Tuning a minibinder against a UspA domain-containing protein

The target was a UspA domain-containing protein, with this sequence: MYETILVATDGSEPANRAVDYAVDLASTFDAELCAISVVDIRRYGDTMLSGDTSIVGDLERRGTELLEDAQTRTGVDVSTELRRGRPHEEIARFAEESDADLIVVGNRGLGSSAEIGSTAERVVRYVDRPVLTV

The starting minibinder had this sequence: MSEKLKKLLMYILDIVVGDLKMKTPRGFLMTKNHLLIIKWFFKYYRIDDEKIKSFAREVLEETKEGLKKVNVEEKLRKEILEIIKEIEELIAAN

Predicted starting complex, target first:
Amino acid sequence: MYETILVATDGSEPANRAVDYAVDLASTFDAELCAISVVDIRRYGDTMLSGDTSIVGDLERRGTELLEDAQTRTGVDVSTELRRGRPHEEIARFAEESDADLIVVGNRGLGSSAEIGSTAERVVRYVDRPVLTV
Amino acid sequence: MSEKLKKLLMYILDIVVGDLKMKTPRGFLMTKNHLLIIKWFFKYYRIDDEKIKSFAREVLEETKEGLKKVNVEEKLRKEILEIIKEIEELIAAN
């Protein structure tokens, strides 16, 4: 029985679907819901990441808002986590730390192609637990 | 089984249909992971809705047929077939 569900979100449409499904799963199975947002440091130069940069602050604020919105919608307590790093690595690390039984991720960011997003594929390959990609 | 649970299971089954439309080894990696979640539903809940069971069987057969047509790693193919067998047994038991 799933006791802990971890959802990863970056605010994209697939990530919003992932949160919605994770909430439904947690409610359905009376499971604890943990949510992680990862600021992908590979997409930004060191100058933009160092010090008090508005880009990192904006991304972190958006991640916090998405996690708070999930809490409001469900009535399920959501443990929230904000990380910096490579998304698949931080998701896997937190899944281990939280002893997650199921990980929920968005299949891709923007685009309409049937191909699997690189983050979702990497999470599936990197972890040793079920991953729902939506 | 609640209506919310039925809708969620039907949605995940439909995700597998989408995975299968990729017709690639990557698609079957996603299929394996989604089938593990479907197995979990059938293992822990009594699923007595014949529409859901019929659709699940159809998806499992499509998966088996797709595996014949796409060159996937033997380890992945064996894993998927074992998961399918487990789900078929769980469906038959309910």

All structures and binding effects described here were predicted by computer, and none was measured in a laboratory.

The first mutant carried L5T, in the binder's first helix, where Leu5 rested against the target's Thr28. In this variant, the predicted interaction was preserved. Threonine still reached Thr28, suggesting that this contact did not need a large hydrophobic side chain. The starting design remained the best design so far.

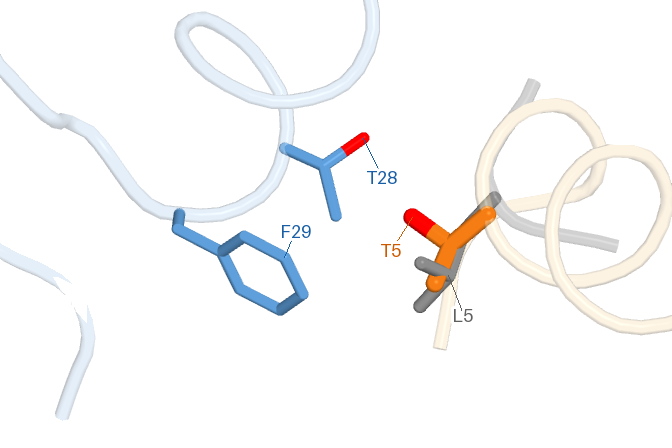
L5T beside target Thr28 and Phe29, with the old side chain in gray, the new one in orange and target residues in blue. Throughout, dashed lines are the polar contacts of just the one model drawn; the description keeps to bonds found in a majority of the models.

In the second helix, L29F replaced a leucine that lay against the target's Val124 and Arg125. There was reason to expect binding to be neither stronger nor weaker. Phenylalanine met the same residues, so there seemed to be room for a ring but no reward for it, and leucine stayed.

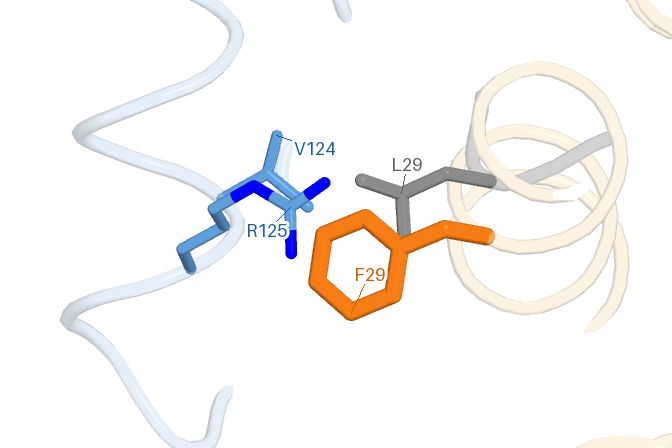
L29F beside target Val124 and Arg125.

Next door, M30Q changed a methionine nestled among the target's Ile116, Val124 and Thr133. After this substitution, the binder was predicted to hold on more loosely than the best design so far. The mutant could not be placed reliably on the target and was dropped. Glutamine is close to methionine in size, so its polar amide was probably a poor match for this largely hydrophobic patch.

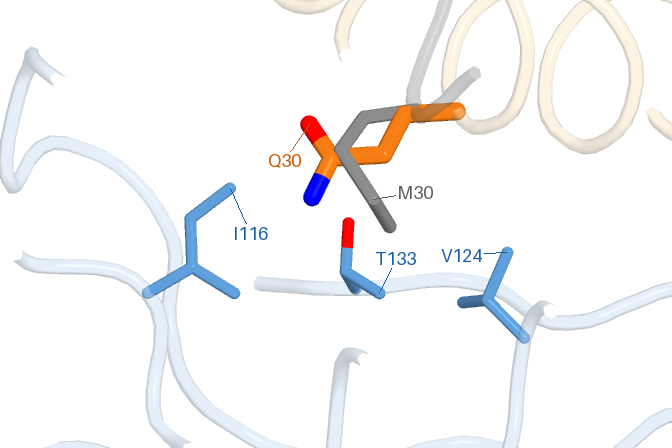
M30Q with target Ile116, Val124 and Thr133.

E82D shortened a glutamate in the binder's fourth helix that had no consistent contact with the target. The prediction was essentially unaltered binding. Aspartate also stayed off the interface and kept the negative charge, which likely explained the indifference. The substitution was not kept.

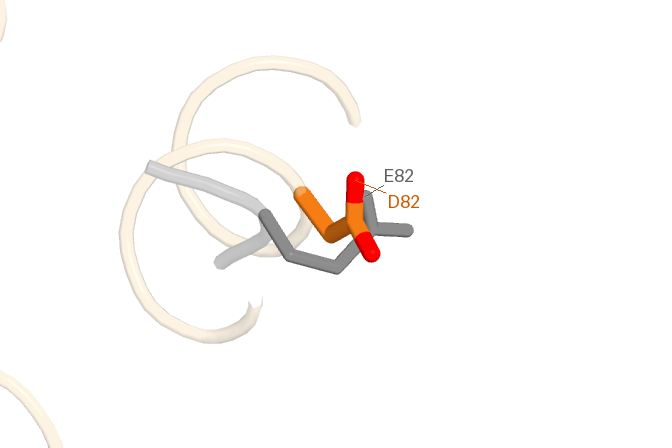
E82D, with no target residue near enough to be drawn.

M30K put lysine in place of the methionine that touched target Ile116, Val124 and Thr133. The modelled interaction was weakened, and no dependable bound arrangement emerged. Burying a charge among hydrophobic groups is costly, so lysine may have met much the same difficulty as glutamine. Methionine stayed.

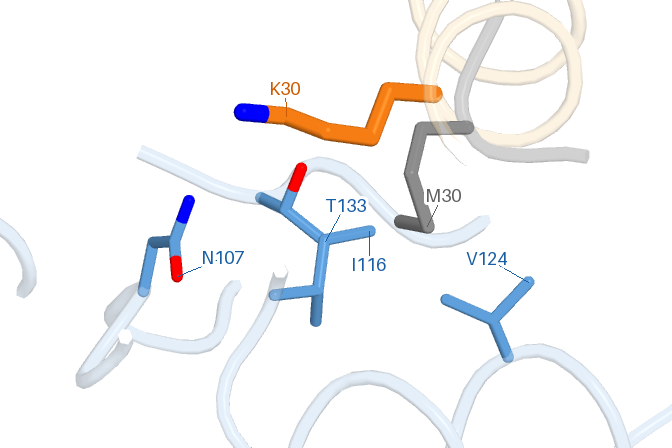
M30K with target Asn107, Ile116, Val124 and Thr133.

N33V replaced an asparagine that touched the target's Val124 and hydrogen-bonded to the backbone of its Val131. There was reason to expect weaker binding, and the mutant was set aside. Its position on the target was too uncertain to assign contacts, but valine's side chain cannot form hydrogen bonds, making loss of the backbone link a plausible cause.

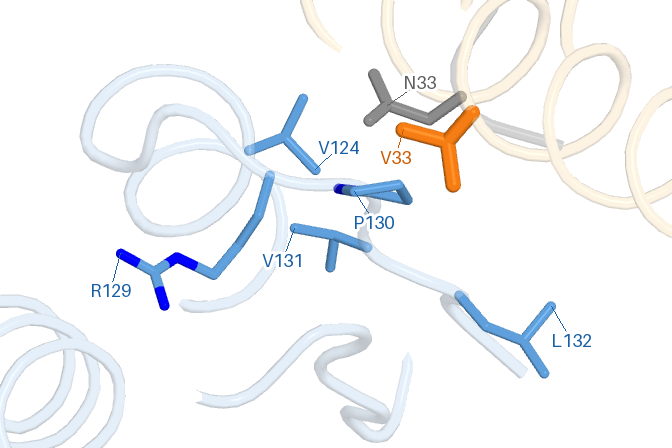
N33V, laid onto the earlier design's pose, with target Val124, Arg129, Pro130, Val131 and Leu132.

R26G removed a second-helix side chain that leaned on the target's Glu121 and formed a salt bridge with it. Afterwards, the binder was predicted to hold on about as tightly as the best design so far, which stayed unchanged. Glycine made no lasting contact, while binder Asn33 settled against target Val131. The salt bridge was apparently worth little, as is common when water competes for the charges.

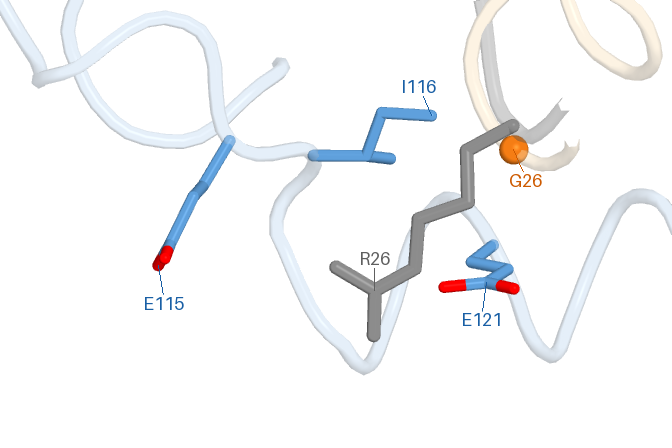
R26G with target Glu115, Ile116 and Glu121.

Back in the first helix, Y11K exchanged a tyrosine that lay against the target's Tyr21. The prediction was greatly improved binding. Lysine still touched Tyr21, and binder Ile15 now reached it too, although binder Met30 lost touch with target Thr133. A slimmer, more flexible side chain may have let the helix settle around the target's ring, though the contacts hardly explained so large a gain. This mutant became the best design so far.

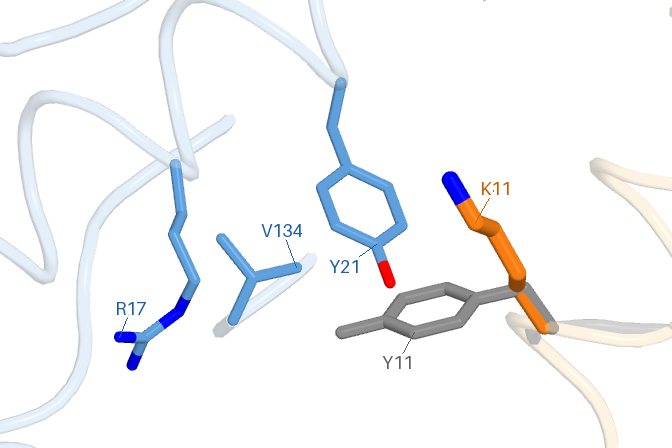
Y11K with target Arg17, Tyr21 and Val134.

On that background, F41L changed a second-helix phenylalanine that pressed against target Leu25 and Phe29. In this variant, the predicted interaction was severely weakened. Leucine kept Phe29 but missed Leu25. Binder Leu8 also lost target Tyr21 and Asp24, and binder Tyr44 no longer packed against target Met1, while Lys11 gained a salt bridge to target Asp24. The smaller side chain probably underfilled the site and unsettled the surrounding packing. It was not kept.

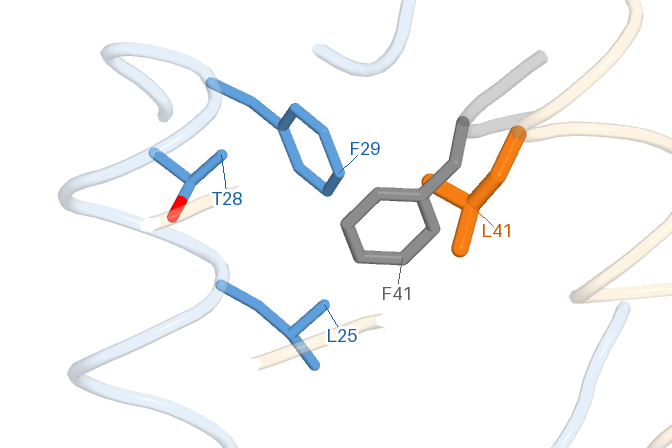
F41L with target Leu25, Thr28 and Phe29.

F41Y instead added a hydroxyl to the ring that touched target Leu25 and Phe29. There was reason to expect far weaker binding here too. Tyrosine likewise retained only Phe29, and binder Leu8 again lost target Tyr21. With both a smaller and a slightly larger, more polar residue missing Leu25, the site appeared to demand a close hydrophobic fit. Phenylalanine stayed.

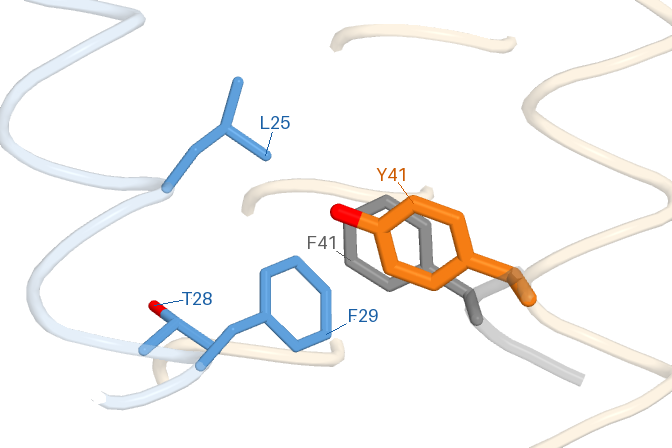
F41Y with target Leu25, Thr28 and Phe29.

M30P replaced the methionine that by now contacted target Ile116, Glu121 and Val124. The binder was predicted to hold on far more loosely than the best design so far. Proline touched target Val124 and Thr133, and the binder shifted. Its first helix gained contacts, but its Arg26 came near the like-charged target Arg125, and hydrogen bonds to target Ile116 and Thr133 were lost. Proline probably strained the helix as well as filling the patch poorly, and it was dropped.

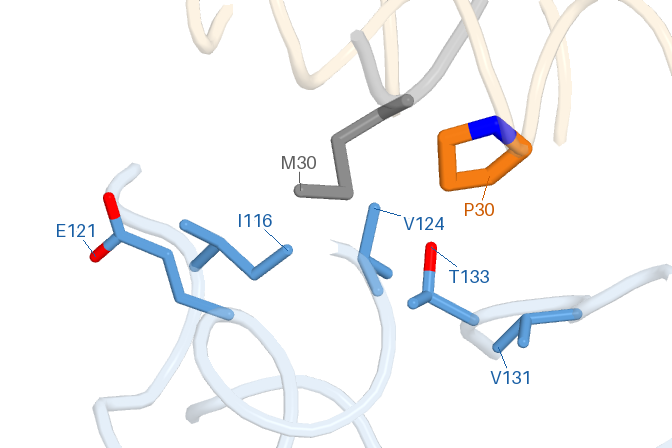
M30P with target Ile116, Glu121, Val124, Val131 and Thr133.

L8G removed the first-helix side chain that sat among target Tyr21, Asp24 and Leu25. The prediction was badly impaired binding, with no trustworthy placement of the binder. Glycine presumably left a gap in the interface and may also have loosened the helix. Leucine was retained.

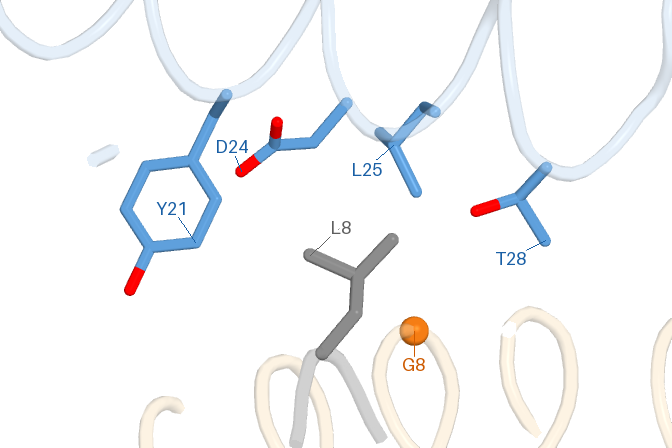
L8G with target Tyr21, Asp24, Leu25 and Thr28.

R26M changed an arginine that, in the best design so far, formed salt bridges with target Glu115 and Glu121, lay along Glu121 and hydrogen-bonded to the backbone of target Ile116. In this variant, the modelled interaction was strengthened. Methionine nestled against target Ile116, Glu121 and Val124, while binder Met22 gave up Ile116 and binder Met30 gave up Val124. Hydrophobic packing seemed to be worth more here than charge pairing, consistent with the indifference to glycine. R26M was carried forward alongside Y11K.

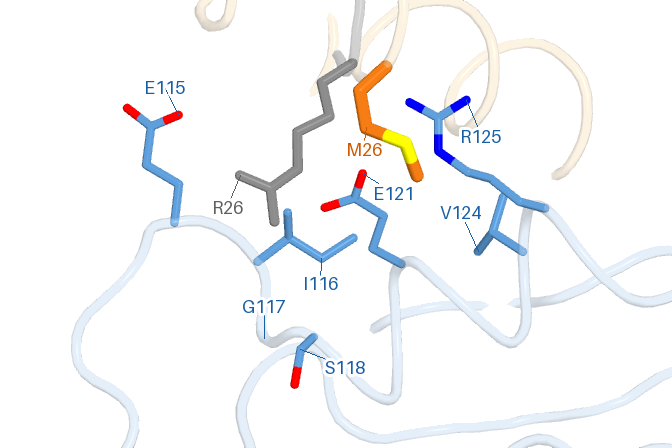
R26M with target Glu115, Ile116, Gly117, Ser118, Glu121, Val124 and Arg125.

Further along the second helix, W40E replaced a tryptophan that hydrogen-bonded to target Tyr2 and touched the target's Tyr2, Phe29, Asp101 and Leu102. There was reason to expect stronger binding. Glutamate lay against target Met1, Tyr2 and Phe29 and hydrogen-bonded to the Met1 backbone. Binder Met30 and His34 gained packing against target Thr133, although some other contacts lapsed, including a hydrogen bond from His34 to Thr133. An acidic group may have suited the positively charged start of the target chain as modelled. W40E joined the best design so far.

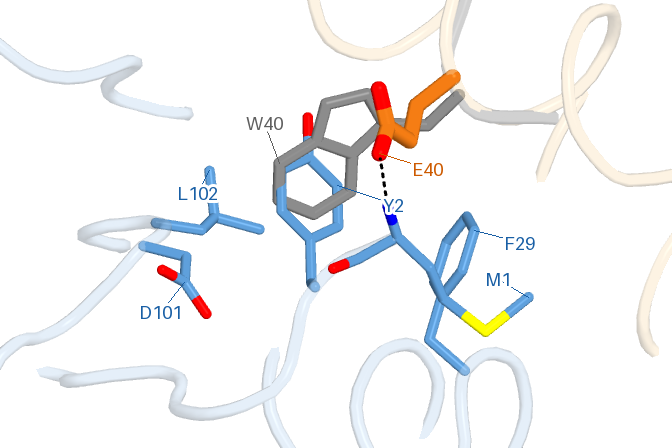
W40E with target Met1, Tyr2, Phe29, Asp101 and Leu102.

M26D then put aspartate where methionine touched target Ile116, Glu121 and Val124. The binder was predicted to hold on more loosely than the best design so far. Aspartate formed a salt bridge with target Arg125 but sat close to the negative Glu121. Repulsion and lost packing likely outweighed the new pairing, and methionine stayed.

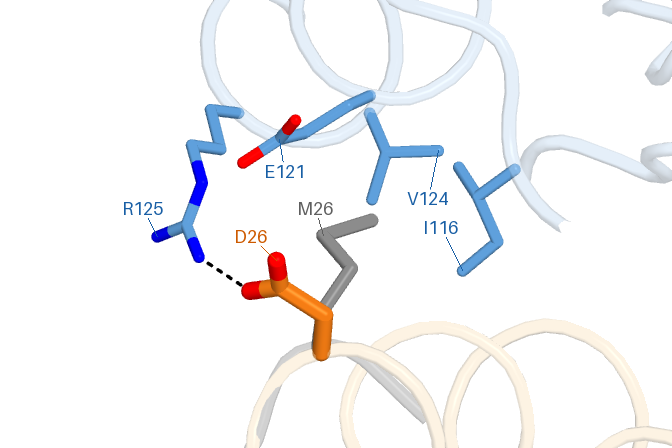
M26D with target Ile116, Glu121, Val124 and Arg125.

L8Y enlarged the leucine lying among target Tyr21, Asp24 and Leu25. The prediction was impaired binding. Tyrosine kept those partners and added a hydrogen bond to Asp24, so the local contacts did not explain the result. Binder Met30 and His34 lost their packing against target Thr133, hinting that the bulkier ring altered how the binder sat. The substitution was not kept.

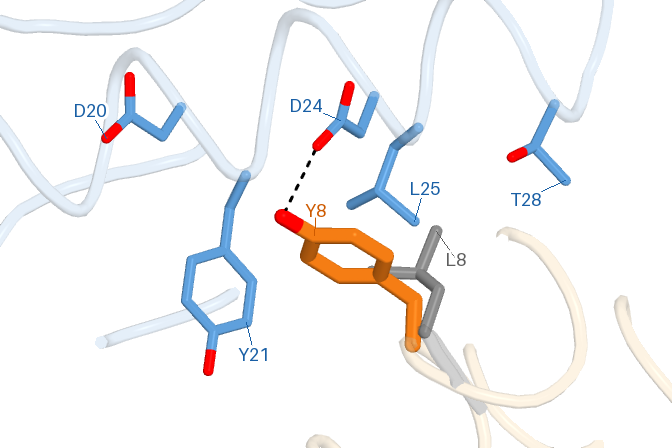
L8Y with target Asp20, Tyr21, Asp24, Leu25 and Thr28.

N33W replaced the asparagine that now touched target Val131 and hydrogen-bonded to its backbone. In this variant, the predicted interaction was preserved. Tryptophan spread over target Asp128, Arg129, Pro130 and Val131 and hydrogen-bonded to the backbone of target Val124. Unlike valine, it could supply a backbone link, which may have been why it was tolerated. The broader contact brought no clear advantage, so asparagine stayed.

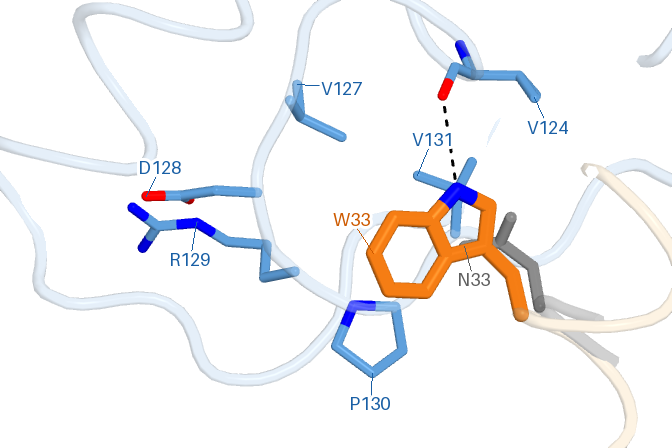
N33W with target Val124, Val127, Asp128, Arg129, Pro130 and Val131.

The best design overall combined Y11K, R26M and W40E. It was predicted to bind far better than the starting design, and its interface was modelled with confidence.

Its sequence was: MSEKLKKLLMKILDIVVGDLKMKTPMGFLMTKNHLLIIKEFFKYYRIDDEKIKSFAREVLEETKEGLKKVNVEEKLRKEILEIIKEIEELIAAN

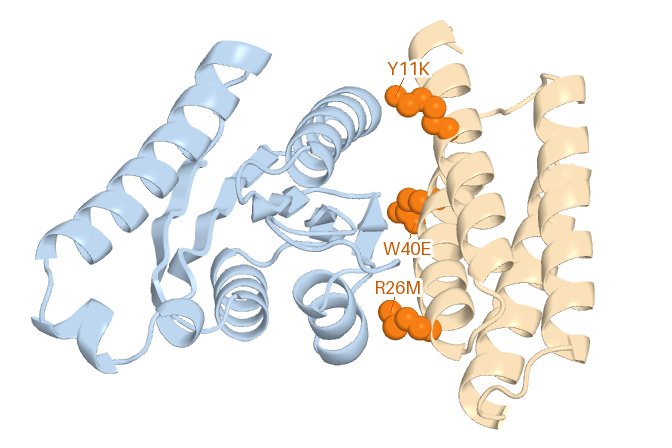
The whole final complex, with the target in pale blue, the binder in pale orange and the side chains that differ from the start as orange spheres.

Against this target, the predictions favored a binder anchored by well-fitted hydrophobic side chains: Leu8 against target Tyr21, Asp24 and Leu25, Phe41 against target Leu25 and Phe29, and Met26 and Met30 over the target patch around Ile116 and Val124. Around these, they favored lysine over tyrosine at binder position 11, beside target Tyr21, and side chains able to hydrogen-bond to the target's backbone at binder positions 33 and 40, with asparagine or tryptophan at the former and glutamate at the latter.

They disfavored glycine or a bulky tyrosine at binder position 8, even conservative replacements for Phe41, polar residues or proline at position 30, valine at position 33, and a negative charge at position 26 next to target Glu121. The substitutions tried at binder positions 5, 29 and 82 made little difference, and in these models a new salt bridge never made up for lost hydrophobic packing.